A leucine in a short helix was the landmark of this site on the carboxypeptidase regulatory-like domain-containing protein from Gemmataceae, and the starting binder, a nanobody, gathered several residues around it. Every structure and outcome here came from computer prediction, with no laboratory measurement behind it.

Target: MSRRLGFLAVALCALACSSCGSSSGLYPVTGKVLFNGEPAVGATVTFVRKSSADPLKESTPQGVVAENGMFTLSGPGGDGAPAGEFVVLVEWKEGAGAKRGRAPALSAPDRLKKKYLDPNKPLLTATVEAKSNTLAPFELK

Starting nanobody: QVQLQESGGGLVQAGGSLRLSCAASGNISSILYLGWYRQAPGKEREFVAAISGGGSTKYADSVKGRFTISRDNAKNTVYLQMNSLKPEDTAVYYCASTGLEYWGQGTQVTVSS

Folding the sequences together gives this model.
């Protein structure tokens, strides 16, 4: 039983990961956002689960794009995101990423003209696997 | 700040219909889903239906085929058309947003037998 339980637990961790993710169920996610080839510094990246029985209940892991173009996700349950398929939304308010980190005005317009904020016609998607994730760069135009 | 305001609740006979409205105000550009929960006395709150800005819908099994959720983006309003109502649909219906970040005050729906 221990060999088969260990085999099943290891195999299921690779496929279903019930034992590997039991404590948090969140997996590290890092990525990069570029706009016309340049880091989208200060943009907010939001991951929304593509499919859910109760989409109102789902938390939406977020990250802010750093000076090197990289972001890491975190949400209410901690760092990372649950495994699954996500729509990726990006908002880049005017003033975001300015020197000294001043927060943009709440009414500041999106520099991306809401192009990447339509969850019904997503231009960006991602798969989060039950492991550490380093995603391919999101190339925005 | 987002505010959600429900309306359209009331008393209706079993087999009847009712249409709930949820008007959203404030900066709603980032709200992915709007939808409905309900809570009967002494019971847990349960999901009813949700709709995204582009019209993707999700329903609880208990209301599929009887309830229809729709959205008027120009008015920032979500509607719940409830047909073939049953006494077990009696509850306070709450409008809610993605992540349960914003809630309305609730509107009572009572279905008499």
């Amino acid at each position: 039983m221990s060999r088969r339980l260990g085999f099943l637990a290891v195999a299921l961790c690779a496929l279903a990961c019930s034992s590997c993710g039991s404590s948090s169920g969140l997996y590290p996610v890092t990525g990069k956002v570029l706009f016309n080839g340049e880091p989208a510094v200060g943009a907010t990246v939001t991951f929304v689960r593509k499919s859910s029985a109760d989409p109102l209940k789902e938390s939406t892991p977020q990250g802010v794009v750093a000076e090197n173009g990289m972001f890491t996700l975190s949400g209410p349950g901690g760092d990372g995101a649950p495994a699954g398929e996500f729509v990726v939304l990006v908002e880049w308010k005017e003033g975001a990423g300015a020197k000294r980190g001043r927060a943009p005005a709440l009414s500041a317009p999106d520099r991306l003209k809401k192009k990447y904020l339509d969850p019904n016609k997503p231009l960006l998607t991602a798969t989060v696997e039950a492991k550490s994730n380093t995603l391919a760069p999101f190339e925005l135009k | 700040q987002v505010q959600l305001q429900e309306s359209g609740g009331g008393l209706v006979q079993a087999g009847g219909s009712l249409r709930l409205s949820c008007a959203a105000s404030g900066n709603i550009s980032s709200i992915l889903y709007l939808g409905w929960y309900r809570q009967a006395p002494g019971k847990e709150r349960e999901f009813v239906a949700a709709i995204s800005g582009g019209g993707s819908t999700k329903y609880a099994d208990s209301v599929k085929g009887r309830f229809t959720i729709s959205r008027d983006n120009a008015k920032n309003t979500v509607y719940l058309q409830m047909n073939s109502l049953k006494p077990e649909d009696t509850a306070v219906y709450y409008c809610a947003s993605t992540g349960l970040e914003y809630w309305g005050q609730g509107t009572q729906v009572t279905v008499s037998s």

Numbering ran sequentially along each chain, without an antibody scheme. The nanobody's framework residues Y37 and F47, with A50 and L100, lay against that leucine, target L56. Each mutant was built from the best design so far, the working design, and compared with it.

## Mutant 1: positions 52 and 101

With S to T at position 52 and E to R at position 101, affinity was estimated to be far higher than at the start. In CDR2, serine had hydrogen-bonded to target N120, whereas threonine, with its extra methyl group, rested on P119. In CDR3, glutamate had lacked a lasting contact, and arginine grazed target P76. Either change could have been responsible, and both entered the working design.

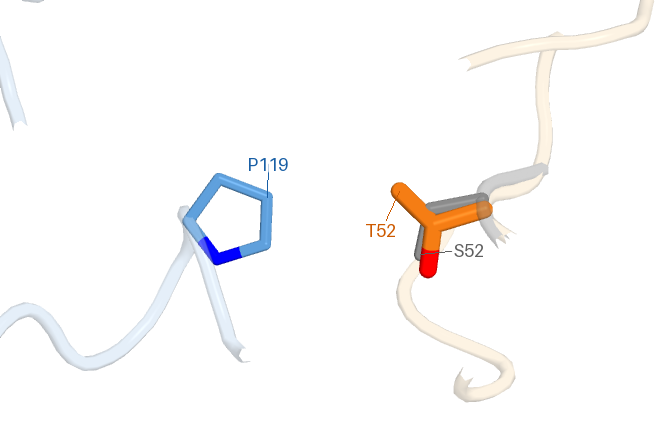
S to T at position 52 near target P119, with the old binder laid onto the new pose, the old side chain gray, the new orange and the target blue. In every panel, a dashed line is a polar contact in that particular model; the description keeps to bonds found in a majority of the models.

## Mutant 2: position 28

Putting I to M at position 28 into the binder raised its predicted affinity. This CDR1 isoleucine had brushed target L106, and methionine found no regular partner, so the contacts did not explain the gain. The mutation was kept.

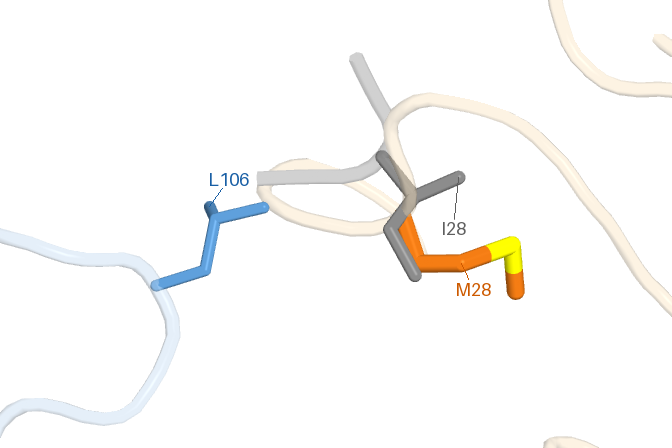
I to M at position 28, with target L106.

## Mutant 3: position 96

With A to T at position 96, the binder's modelled hold loosened. Alanine in CDR3 had only skimmed target L56, while threonine pressed against it. A branched, polar side chain may have crowded the leucine, and alanine stayed.

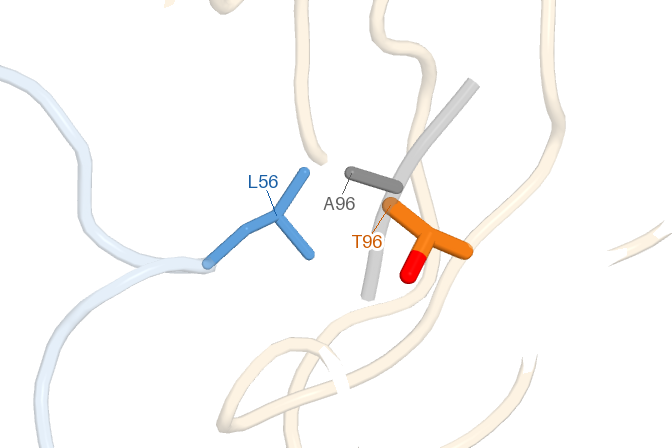
A to T at position 96, with target L56.

## Mutant 4: position 56

The mutant with S to N at position 56 came out far behind the working design in predicted affinity. This CDR2 serine hydrogen-bonded to target D118 and lay against P119. Asparagine preserved both contacts and added packing on D118, yet its greater size perhaps fitted this loop poorly. It was dropped.

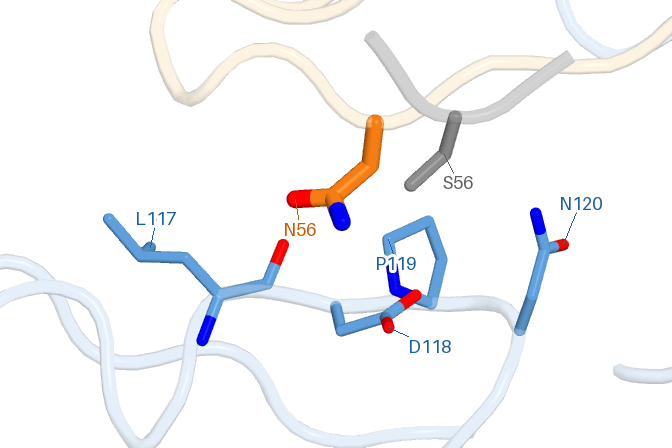
S to N at position 56, with target L117, D118, P119 and N120.

## Mutant 5: position 58

Following K to L at position 58, computed binding was sharply reduced. The CDR2 lysine had lain along target A53 and P55 and hydrogen-bonded to the backbone of target S52. Leucine, shorter and without an amine, could not supply that bond, and the mutant had no reliable placement. Lysine remained.

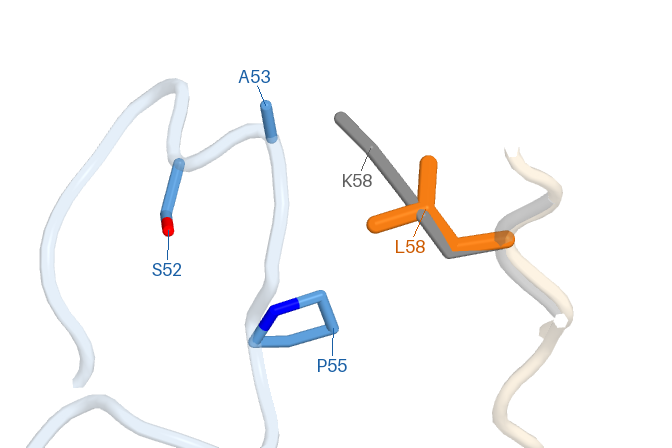
K to L at position 58, laid onto the earlier pose, with target S52, A53 and P55.

## Mutant 6: position 56

S to L at position 56 severely impaired predicted binding. Leucine added bulk beside target P119 and removed the hydroxyl that bonded to D118, and no dependable complex emerged. Its rejection again suggested a need for a small polar residue.

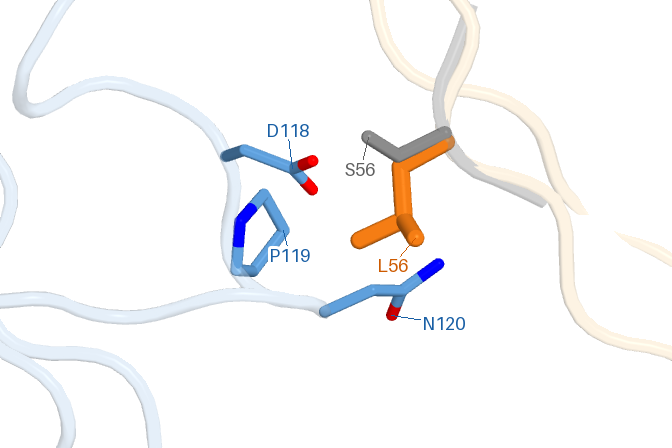
S to L at position 56, laid onto the earlier pose, with target D118, P119 and N120.

## Mutant 7: positions 57 and 58

With T to I at position 57 and K to F at position 58, affinity was estimated to be far lower. Binder T57 had bonded through its backbone to target N120, and K58 to the backbone of target S52. The mutant's pose was uncertain, and it was discarded. Losing lysine might have sufficed, given mutant 5, but the isoleucine was never tested alone.

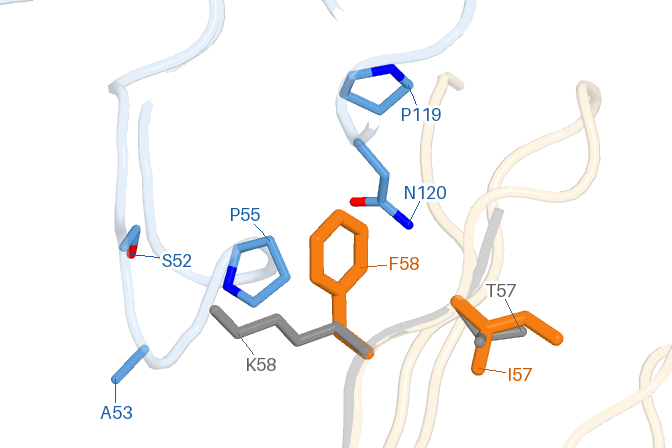
T to I at position 57 and K to F at position 58, laid onto the earlier pose, with target S52, A53, P55 and N120.

## Mutant 8: position 54

When G to I at position 54 went into the binder, predicted affinity rose. Glycine had made no persistent contact, but isoleucine reached from CDR2 to target L117 and D118, probably covering exposed nonpolar surface. Binder G99 also gained a backbone hydrogen bond with target E58. This became the working design.

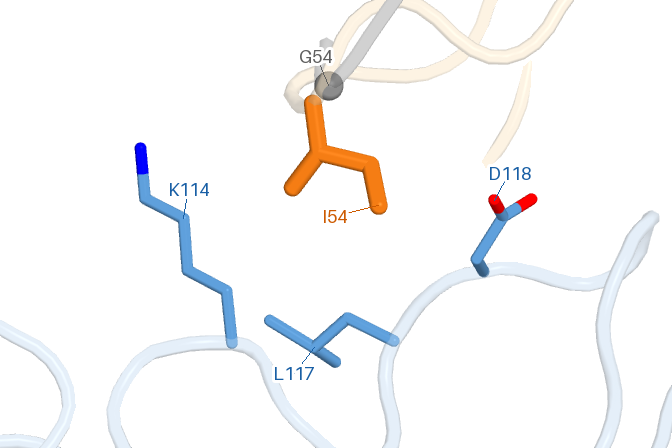
G to I at position 54, with target K114, L117 and D118.

## Mutant 9: positions 32 and 99

Given L to A at position 32 and G to D at position 99, the modelled grip weakened greatly, with no trustworthy pose. Binder L32 had covered the target's strand residues V48 and L89, while G99 paired its backbone with target L56 and E58. Lost hydrophobic contact or a charged side chain near E58 could each have hurt. Neither mutation was retained.

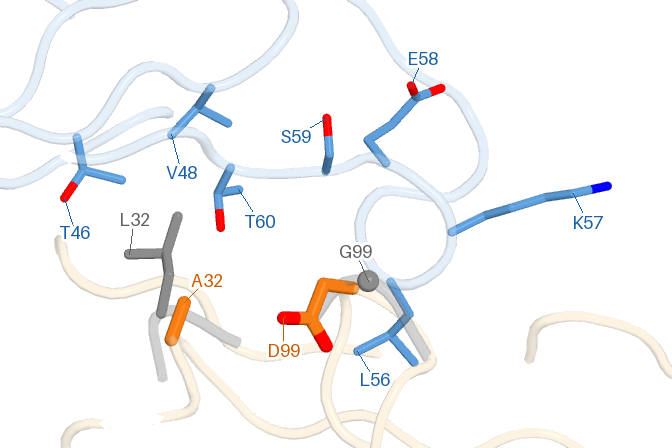
L to A at position 32 and G to D at position 99, laid onto the earlier pose, with target V48, L56 and E58.

## Mutant 10: position 33

Set against the working design, Y to S at position 33 finished far behind in computed affinity. The CDR1 tyrosine had rested on target P55, a common pairing of aromatic ring and proline. Serine offered no comparable surface, and the binder could not be placed with confidence. Tyrosine stayed.

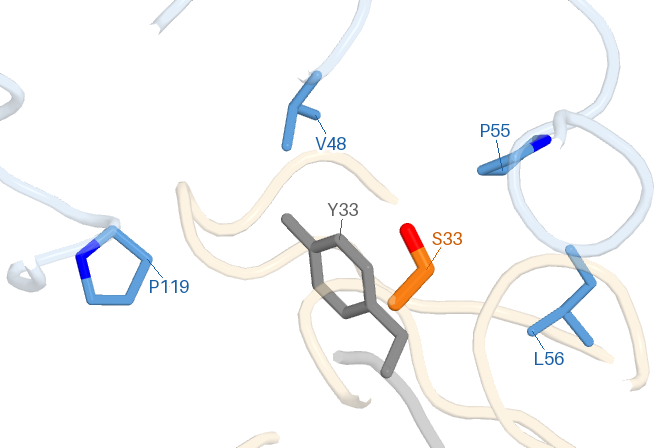
Y to S at position 33, with target V48, P55, L56 and P119.

## Mutant 11: positions 30 and 100

Following S to G at position 30 and L to N at position 100, predicted binding was enhanced. Serine had grazed target Q62, and glycine grazed both T60 and Q62. Leucine had packed against target L56 and K57; asparagine gave that up, kept the backbone pairing with L56 and added a side-chain hydrogen bond to its backbone. Binder Y37 also gained a bond to the backbone of target K57. These polar links may have helped, though the mutations were not separated. Both were carried forward.

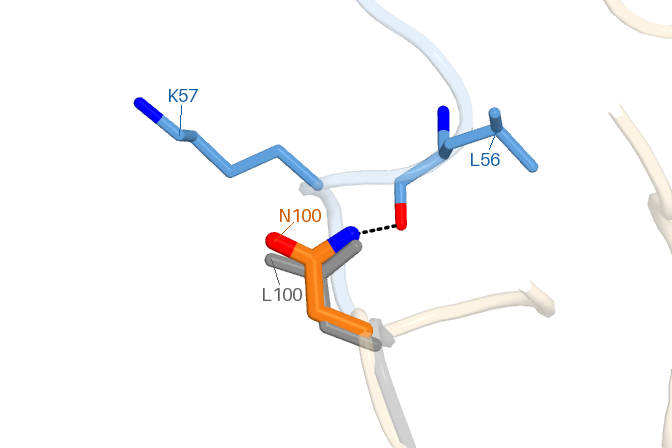
L to N at position 100, with target L56 and K57.

## Mutant 12: position 54

I to Y at position 54 hardly moved predicted binding. Isoleucine had by then contacted target K114, L117 and D118. Tyrosine kept L117 and both touched and hydrogen-bonded to target E91, while binder L32 lost target V48. Gains and losses seemed to cancel, and isoleucine remained.

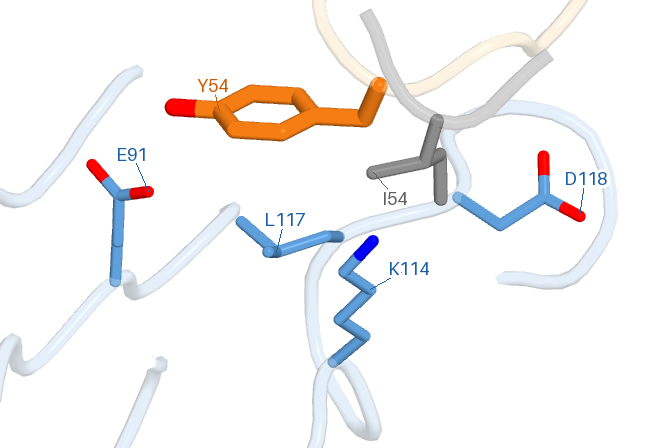
I to Y at position 54, with target E91, K114, L117 and D118.

## Mutant 13: positions 29 and 56

For S to F at position 29 with S to Y at position 56, estimated affinity was much lower. Position 29 traded a glancing contact with target L106 for others with Q62 and V64. Tyrosine spread over target L117, D118 and P119 but lost serine's hydrogen bond, while binder T52 came off P119 and I54 off D118. Crowding at position 56 was the likelier cause, judging by the earlier substitutions there. The pair was rejected.

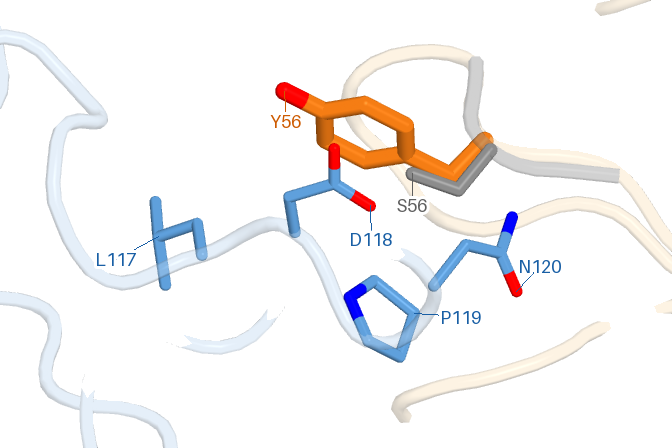
S to Y at position 56, with target L117, D118, P119 and N120.

## Mutant 14: position 33

Introducing Y to F at position 33 lowered predicted affinity. Both rings sat against target P55, so the contacts left the drop unexplained. The hydroxyl apparently mattered too, and tyrosine was retained.

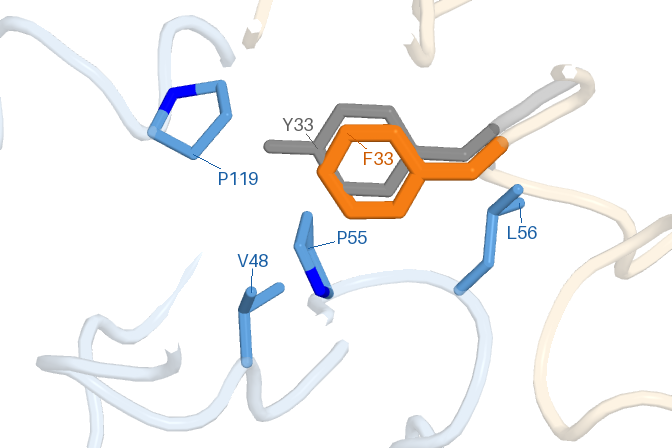
Y to F at position 33, with target V48, P55, L56 and P119.

## Mutant 15: position 35

With G to Q at position 35, the computed hold slackened markedly. Glycine had just touched target L56; glutamine bonded to its backbone, but the pose shifted. Binder N27 and M28 picked up target A103, P104 and A105, while L32 lost target V48, Y33 lost P55 and Y37 lost its bond to D54. There was probably too little room for glutamine, and glycine stayed.

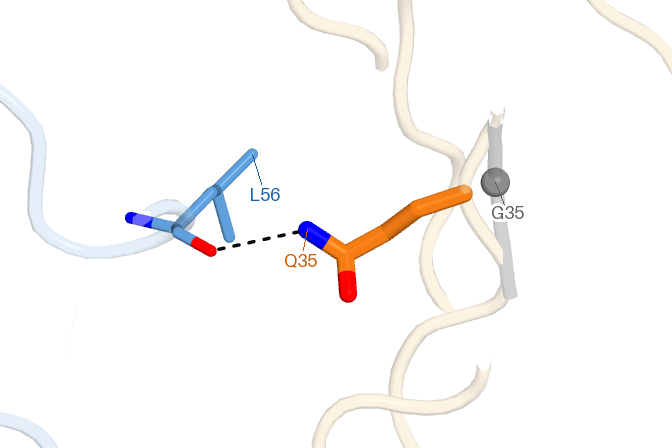
G to Q at position 35 near target L56, with the old binder laid onto the new pose.

## Mutant 16: position 29

S to D at position 29 came out about even with the working design in predicted affinity. Serine had brushed target L106, and aspartate made no sustained contact, consistent with a peripheral position. The working design was unchanged.

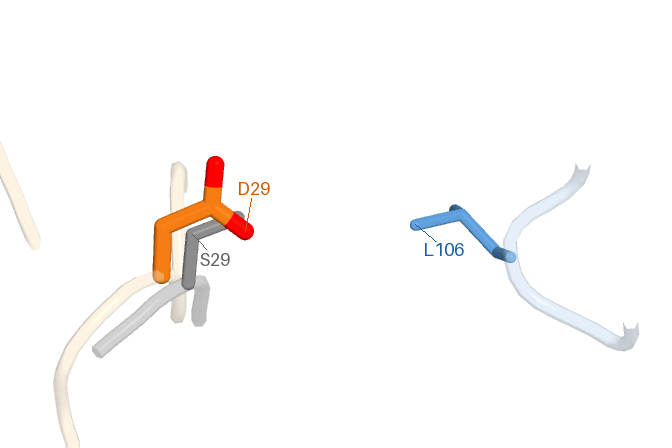
S to D at position 29, with target L106.

## Mutant 17: positions 33 and 97

After Y to D at position 33 and S to K at position 97, modelled binding fell steeply, leaving no credible pose. Aspartate removed the ring from target P55, and lysine put a long, charged side chain where serine had skimmed target L56. Losing the ring could have been enough, as in mutant 10. Neither mutation was adopted.

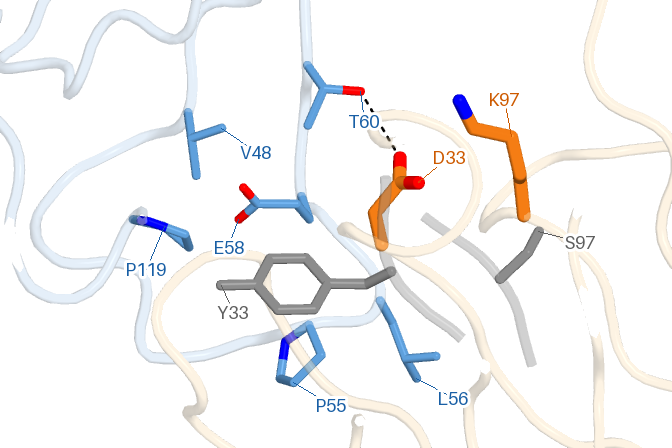
Y to D at position 33 and S to K at position 97, with target P55, L56 and E58.

## The final design

Mutant 11 was the best overall, with a confidently modelled interface and far higher predicted affinity than the start. It carried M28, G30, T52, I54, N100 and R101.

Final nanobody: QVQLQESGGGLVQAGGSLRLSCAASGNMSGILYLGWYRQAPGKEREFVAAITGIGSTKYADSVKGRFTISRDNAKNTVYLQMNSLKPEDTAVYYCASTGNRYWGQGTQVTVSS

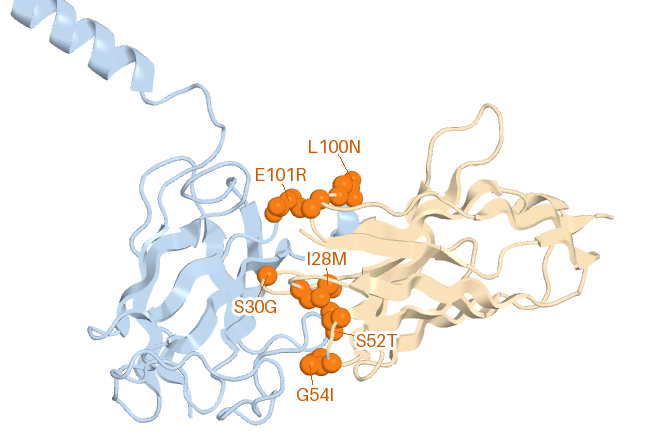
The final complex, with the target pale blue, the binder pale orange and side chains that differ from the start as orange spheres.

Around target P55 and L56, the predictions favored a binder with tyrosine at 33, a long lysine at 58 and small residues at 35 and 96. Binder Y37, F47 and A50 completed that pocket but were never varied. G99 and N100 hydrogen-bonded to the target's backbone, and hydrophobic L32 covered target V48 and L89, though none was tested alone.

Along the target's loop from K114 to N120, the predictions favored a sizeable side chain at binder position 54, either isoleucine or tyrosine, beside a small serine at 56. They argued against enlarging positions 35, 56 or 96, replacing Y33, or making position 58 hydrophobic, even where a substitution added contacts.